# Side-chain choices in a minibinder against a MoaD/ThiS family protein

The target was a MoaD/ThiS family protein from Cyanophyceae, one of a group of small sulfur carriers with a ubiquitin-like fold.

Target sequence: MAVKVLVPTPLQQFTKNKATVECSASNVGDLIESLEASFPGIKARLCDEEGAPRRFLNFYVNSEDIRFLDGTKTPLKDGDEVSIVPAVAGG

The binder began as this helical design of 92 residues: SAQRRAIRRQIRRLAREFERAVERGDKKAMVRYAEAIGFLFAELGELSLDEADRLYRLVKEKGSERRYKRKFRRLARAVERGDVDEIRRIAQ

Co-folded model of the target and the binder:
């Protein structure tokens, strides 16, 4: 397990009340699939019906918003940190 | 805290956008705003995800129905006020 994922509070019910979980993934899309495999039901909260990340969530890889990287194709490697947080103005 | 104030400010902004979407009949926008609103109330701990889901399903299933416009205006105002008891009653 090589990637650390910070999970927003409402979704921690899917991760057994853990704020941080570890997953293996080579990109953000694979990470979402890995999270769903480990925590069934979580992908429906992260993605819309078309499979795109929900607009009200920001995904960061090492503090950079994936919208300014390669989106769900953004590569991940051992030691990376992915933060999933609500999108709010100013922060 | 600053984060909670930012979330409440975002909820109020989304409530106004939701009401505008209701007035123009834009169901796709209504659904997007309702999902975000429900999640942000859940982030505050004021709605459960199940309650947020009921809100989402109401808007998704009835958002195009003209007879629901008054109910959705009432919902938008309850969201803007932060009146979660009224939100629950509407989404029941």
């Amino acid at each position: 397990m090589a990637v650390k994922v910070l999970v927003p509070t409402p979704l921690q019910q899917f991760t057994k009340n853990k704020a941080t979980v570890e997953c293996s993934a080579s990109n953000v899309g694979d990470l979402i699939e890995s999270l769903e495999a480990s925590f069934p039901g979580i992908k429906a909260r992260l993605c819309d019906e078309e499979g795109a990340p929900r607009r009200f969530l920001n995904f960061y890889v090492n503090s950079e918003d994936i919208r300014f990287l390669d989106g769900t194709k953004t590569p991940l490697k051992d030691g990376d940190e992915v933060s999933i947080v609500p999108a709010v103005a100013g922060g | 805290s600053a984060q909670r104030r930012a979330i409440r400010r975002q909820i109020r902004r989304l409530a106004r956008e939701f009401e505008r979407a209701v007035e123009r009949g834009d169901k796709k926008a209504m659904v997007r705003y309702a999902e975000a609103i429900g999640f942000l109330f859940a982030e505050l701990g004021e709605l459960s995800l199940d309650e947020a889901d009921r809100l989402y399903r109401l808007v998704k299933e009835k958002g195009s129905e003209r007879r629901y416009k008054r109910k959705f205006r009432r919902l938008a105002r309850a969201v803007e006020r932060g009146d979660v008891d009224e939100i629950r009653r509407i989404a029941q």

The site on the target comprised a nonpolar patch (P8, P10, L11, F56 and L57), the neighboring Q13 and F14, and a tail segment from P86 to A89. The charged residues R45, E49, R54 and R55 bordered it. Binder helix 2 lay across the patch, helix 1 met the tail, and helix 3 reached toward target Q13 and R45.

All structures and outcomes here were computed rather than measured, so each statement about binding is a prediction from a modeled interface. Every mutant was compared with its parent, the best design up to that point.

## 1. E43D

Binder E43, in helix 2, rested against target P10 and P86. Predicted affinity fell sharply with aspartate, and the binder could not be placed reliably. Since the charge was unchanged, the position of the carboxylate or aspartate's poor helix propensity may have been responsible.

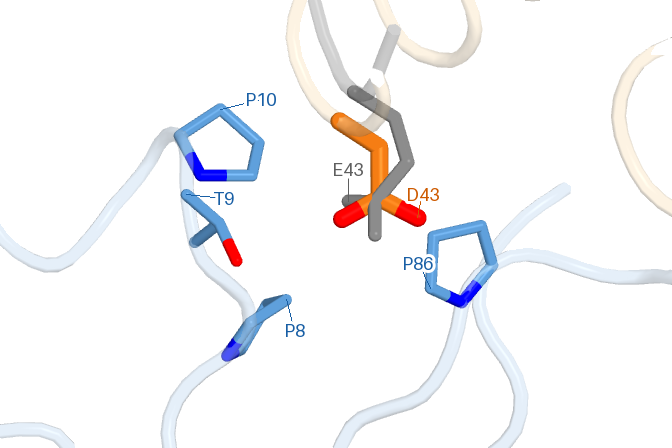
E43D is shown near target P8, T9, P10 and P86, with the old side chain gray, the new one orange and target residues blue. These views use one predicted model apiece and draw its polar contacts as dashes; the text follows the consensus of the predictions, so the two can differ.

## 2. R9Y/R32M/F39L/L40M

Binder F39 touched the whole nonpolar patch, R32 lay against target R55, and R9 and L40 grazed the tail. The set was computed to be strongly unfavorable. No dependable complex emerged; losing the aromatic ring at 39 was a plausible cause, though not an isolated one.

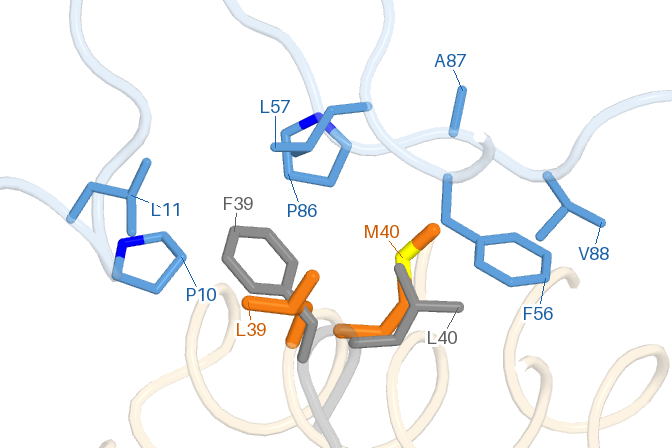
F39L and L40M appear among target P10, L11, F56, L57 and P86 to V88.

## 3. Q10I/E35D/E43F/K60S

Binder Q10 touched target V88, and E43 met P10 and P86. Binder E35 and K60 formed salt bridges with target R54 and E49, respectively. Predicted affinity dropped steeply. The binding geometry became uncertain, leaving no way to apportion the loss.

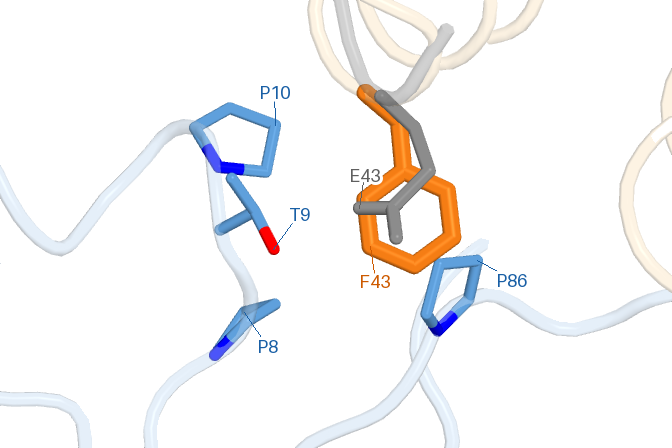
E43F is overlaid on the parent's pose beside target P8, T9, P10 and P86.

## 4. A6P/E43S

Binder A6, in helix 1, only brushed target V88 and A89, while E43 lay against P10 and P86. Predicted affinity rose, and this mutant replaced the starting design as parent. P6 settled against target V88, and S43 retained the contact with P10. Proline may have improved packing against the tail, and serine may have helped by removing a charge from nonpolar surroundings, but neither was tested alone.

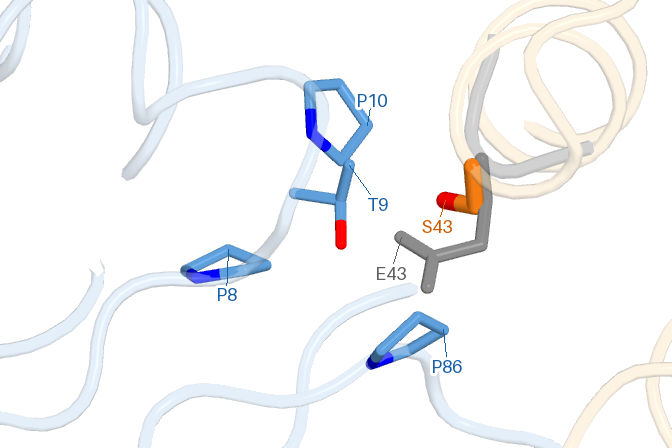
E43S is shown with target P8, T9, P10 and P86.

## 5. L40Y

In the parent, L40 of helix 2 made only glancing contact with target P86. Tyrosine was computed to be favorable and was carried forward. It lay against target F56, P86 and A87 and hydrogen-bonded to the A87 backbone. Binder F39 also gained contact with target P86, and binder L49 with F14. The larger ring probably bridged the patch and the tail, while its hydroxyl offered a polar partner that leucine lacked.

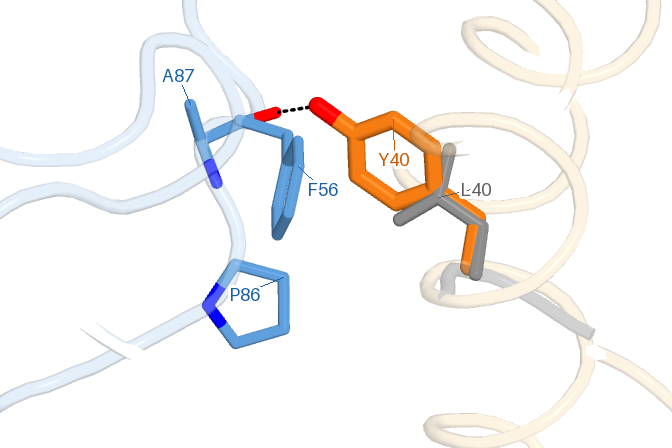
L40Y appears beside target F56, P86 and A87.

## 6. P6T/R9N/R13T/E35Y

Binder P6 touched target V88, R9 had no lasting partner, and R13 grazed G91. Binder E35 paired with target R54 and leaned on F56. A large fall in predicted affinity followed. None of the new helix 1 residues held a contact. Y35 touched R54 and F56 and hydrogen-bonded to target R45, while binder K60 paired with target E49. These gains apparently could not offset losing the R54 salt bridge and the proline's packing.

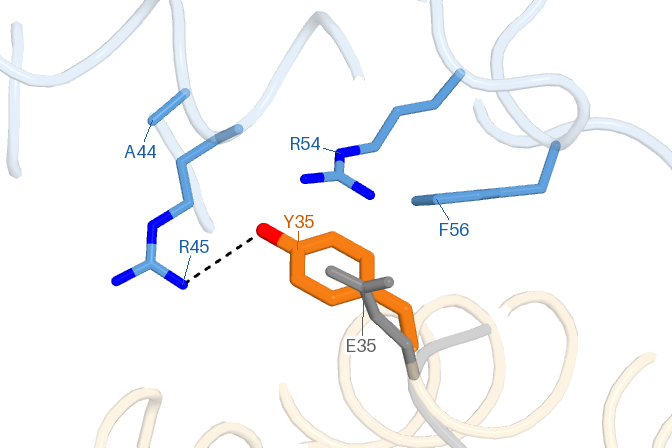
E35Y is shown among target A44, R45, R54 and F56.

## 7. Q10I/E35D/A36V/F39I

Binder Q10 met target V88, E35 paired with R54, A36 sat against F56, and F39 covered the patch. The combination was computed to be highly unfavorable, and its placement was unresolved. Two β-branched side chains in helix 2 may have fitted poorly, although the other replacements could also have contributed.

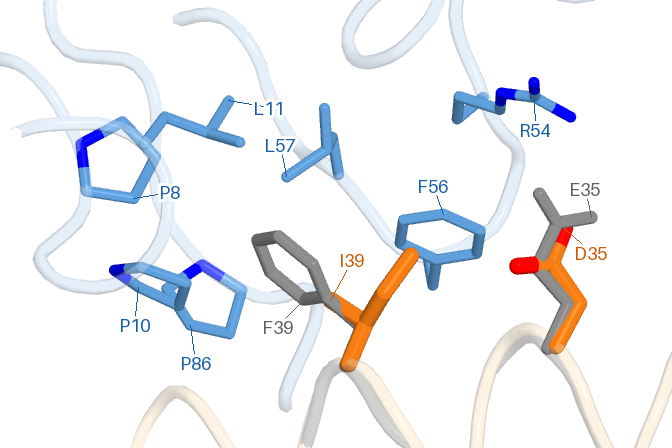
F39I and E35D are overlaid on the parent's pose near target P10, L11, R54, F56 and L57.

## 8. E19R/R32E

Binder E19 had no steady partner, and R32 lay against the like-charged target R55. Predicted affinity was essentially unchanged, so the parent stayed. R19 made no lasting contact and E32 only brushed R55, suggesting that any relief of repulsion was worth little.

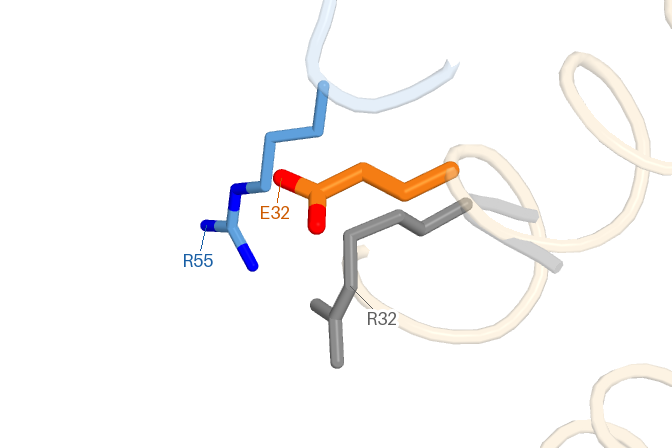
R32E is shown next to target R55.

## 9. E17D

Binder E17, in helix 1, did not engage the target. Its replacement was computed to be about neutral and was not kept. D17 also stayed clear of the interface, which probably explained the tolerance.

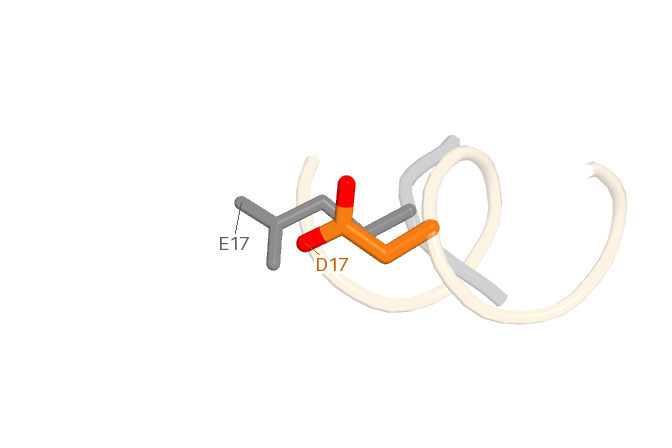
E17D is shown with no target residue near enough to draw.

## 10. Q10R/F39Y/A42V/L49F

Binder Q10 touched target V88, F39 the patch, and A42 target P10. Binder L49, in helix 3, nestled against target Q13, F14 and R45. Predicted affinity fell far below the parent's, and no reliable arrangement was found. All four side chains had grown, so crowding was a possible cause.

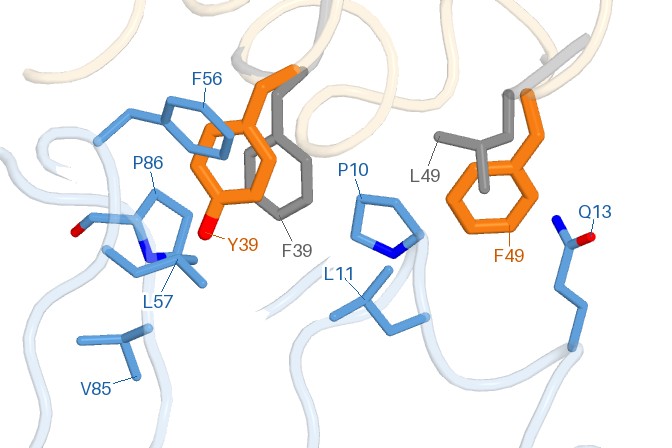
F39Y and L49F are overlaid on the parent's pose near target P10, L11, Q13, F56 and P86.

## 11. R32E

Binder R32, in helix 2 beside target R55, was now replaced alone. Predicted affinity held roughly level, and the parent was retained. E32 did form a salt bridge with R55, but an exposed ion pair competes with water and may have added little.

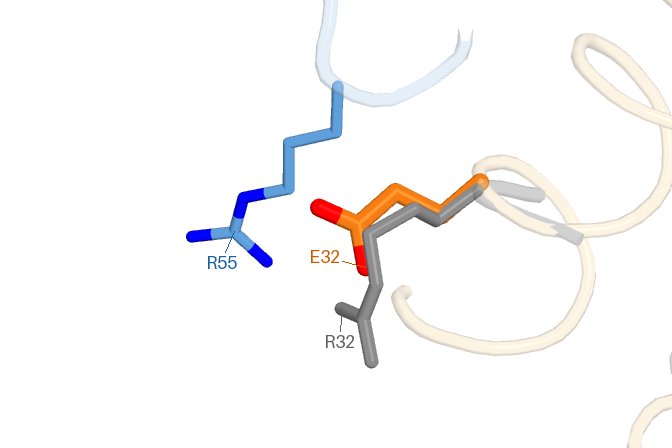
The single replacement R32E appears with target R55.

## 12. Q3M/E17D/R32E/R57K

Of these binder residues, only R32 had a steady contact, with target R55. The mutant was computed to be favorable and became the parent, with all four replacements. M3 reached target V88, E32 grazed R55, and D17 and K57 had no lasting partners. Because E17D and R32E had each been neutral, methionine's nonpolar contact was the likeliest explanation, though R57K or a joint effect could not be excluded.

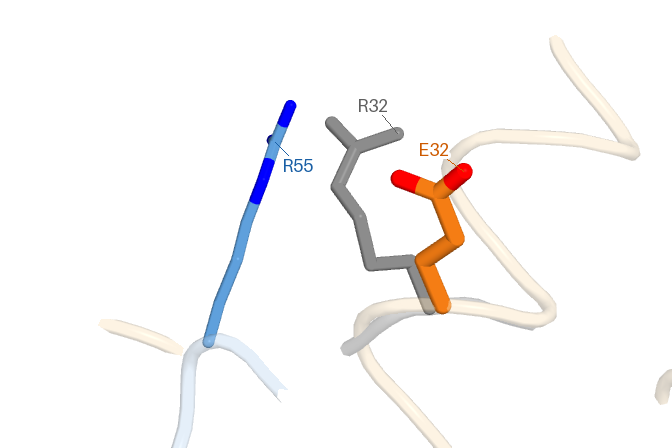
R32E, one of this mutant's replacements, is drawn beside target R55.

## 13. L49D

Binder L49 lay against target Q13, F14 and R45. Aspartate lowered predicted affinity greatly and left the complex poorly defined. Despite the nearby arginine, this spot seemed to need leucine's nonpolar bulk, and partly burying a carboxylate would have been costly.

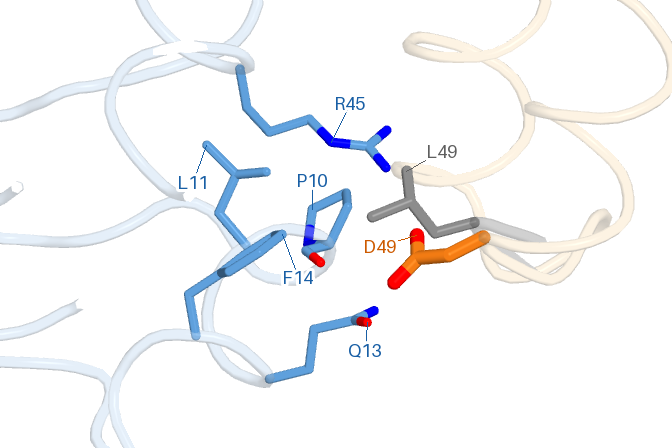
L49D is overlaid on the parent's pose among target P10, L11, Q13, F14 and R45.

## 14. F39Y

Binder F39 contacted target P8, P10, L11, F56, L57 and P86. Adding a hydroxyl was computed to be strongly unfavorable. Y39 lost P8, L11 and P86, although binder L49 gained target P10. Unlike the tyrosine at 40, this one found no hydrogen bond on the target, and its hydroxyl probably displaced the ring from a snug nonpolar seat.

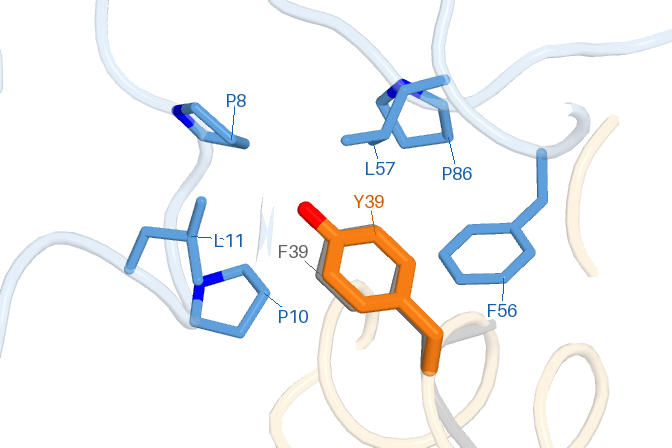
F39Y is shown amid target P8, P10, L11, F56, L57 and P86.

## 15. P6E/E35I/S43M/L49D

Binder P6 touched target V88, E35 met R54 and F56, S43 met P10, and L49 met Q13, F14 and R45. Predicted affinity fell heavily. E6 and I35 kept their neighbors and M43 added target P86, but I35 could not form a salt bridge, and D49 retained only Q13, with a hydrogen bond. Binder M3 and I7 lost the tail, while K28 and E32 paired with target E50 and R54. L49D, damaging alone, could have accounted for much of the decline.

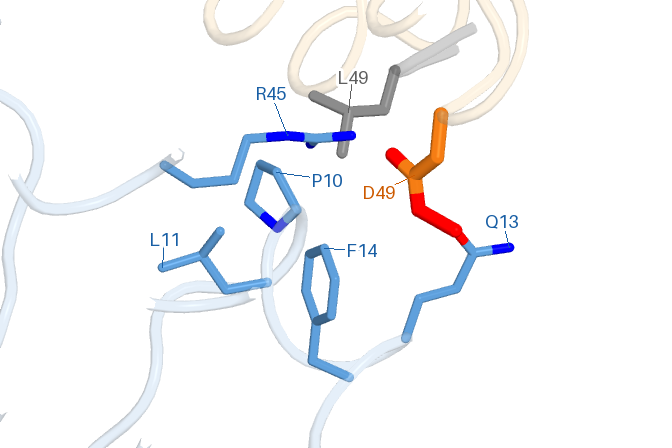
L49D appears with target P10, L11, Q13, F14 and R45.

## 16. Q10L/E35Y

Binder Q10 rested on target V88, and E35 paired with R54 beside F56. The pair of replacements was computed to be very unfavorable. L10 kept V88, and Y35 touched target R45, R54 and F56. Binder K60 gained a salt bridge to target E49, but I7 lost P86. As in mutant 6, removal of the R54 salt bridge was a likely, unproven cause.

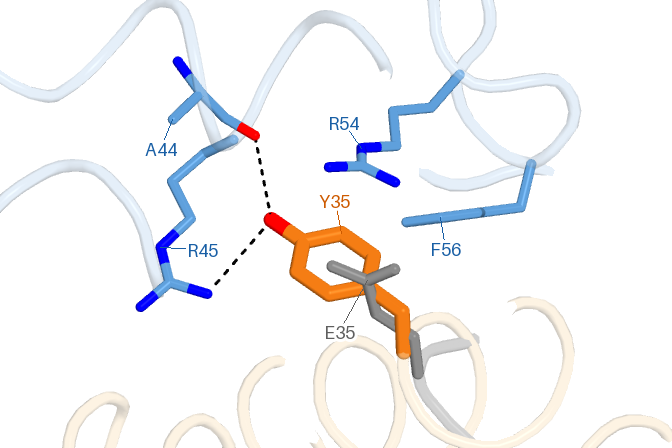
E35Y is drawn beside target A44, R45, R54 and F56.

## 17. I7V/Q10M/Y40V/L49Y

Binder I7 and Q10 touched target P86 and V88, Y40 linked F56 to the tail, and L49 met Q13, F14 and R45. The loss in predicted affinity was large, and the binder found no convincing position. Valine could not have supplied Y40's reach or side-chain hydrogen bond, but its share of the loss was unknown.

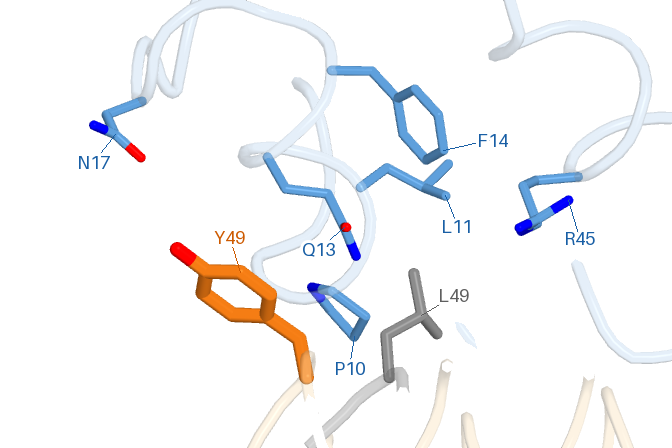
L49Y is shown near target P10, Q13, F14, N17 and R45.

## 18. D53E

Binder D53, in helix 3, formed a salt bridge with target R45. With glutamate, predicted affinity dropped sharply. E53 still formed that bridge, so the contacts did not explain the result.

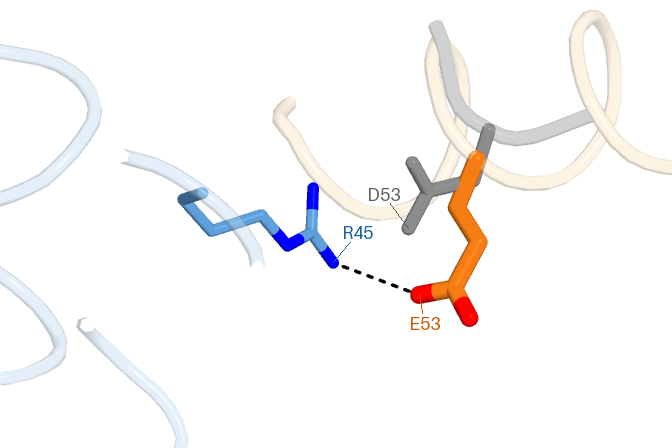
D53E appears opposite target R45.

## 19. I7V/R9Y

Binder I7 lay against target P86, whereas R9 had no steady contact. The mutant was computed to be strongly unfavorable and could not be positioned with confidence. The shorter valine may have loosened packing against the tail, though R9Y was not ruled out.

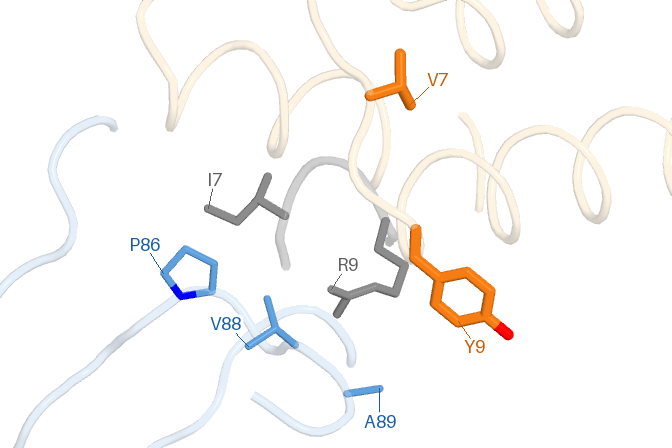
I7V and R9Y are overlaid on the parent's pose near target P86, V88 and A89.

## The resulting design

Mutant 12 was the best overall, carrying Q3M/A6P/E17D/R32E/L40Y/E43S/R57K relative to the start. Its predicted affinity was far higher than the starting design's, and its interface was modeled with confidence.

Final sequence: SAMRRPIRRQIRRLARDFERAVERGDKKAMVEYAEAIGFYFASLGELSLDEADRLYKLVKEKGSERRYKRKFRRLARAVERGDVDEIRRIAQ

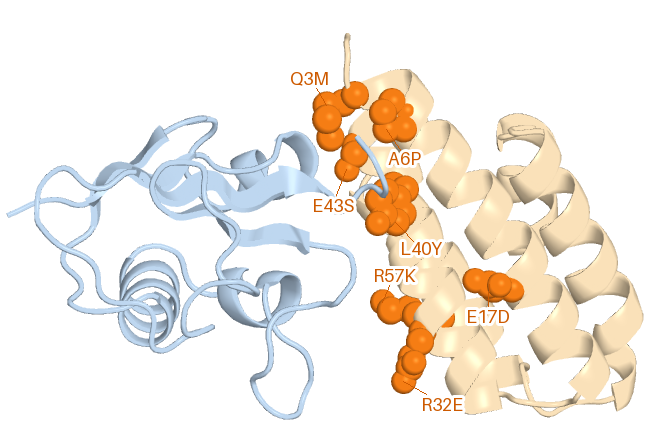
The final complex is shown with the target pale blue, the binder pale orange and side chains that differ from the start as orange spheres.

## What the target wants from a binder

The predictions favored a closely fitted nonpolar center: phenylalanine at binder position 39 on the patch, tyrosine at 40 reaching the target's A87 backbone, and leucine at 49 against target Q13 and F14. The best design surrounded these with small side chains (A36, A42 and S43) and lined the target's tail with M3, P6, I7 and Q10, although their separate contributions were not established. At the rim, the predictions favored aspartate at 53 opposite target R45 and, less certainly, glutamate at 35 opposite target R54.

The clearest things to avoid were tyrosine at 39, aspartate at 43 or 49, and glutamate at 53, each computed to be strongly unfavorable alone. Pairing a charge with target R55 made little difference by itself, whereas every predicted improvement came with added packing against the target's tail.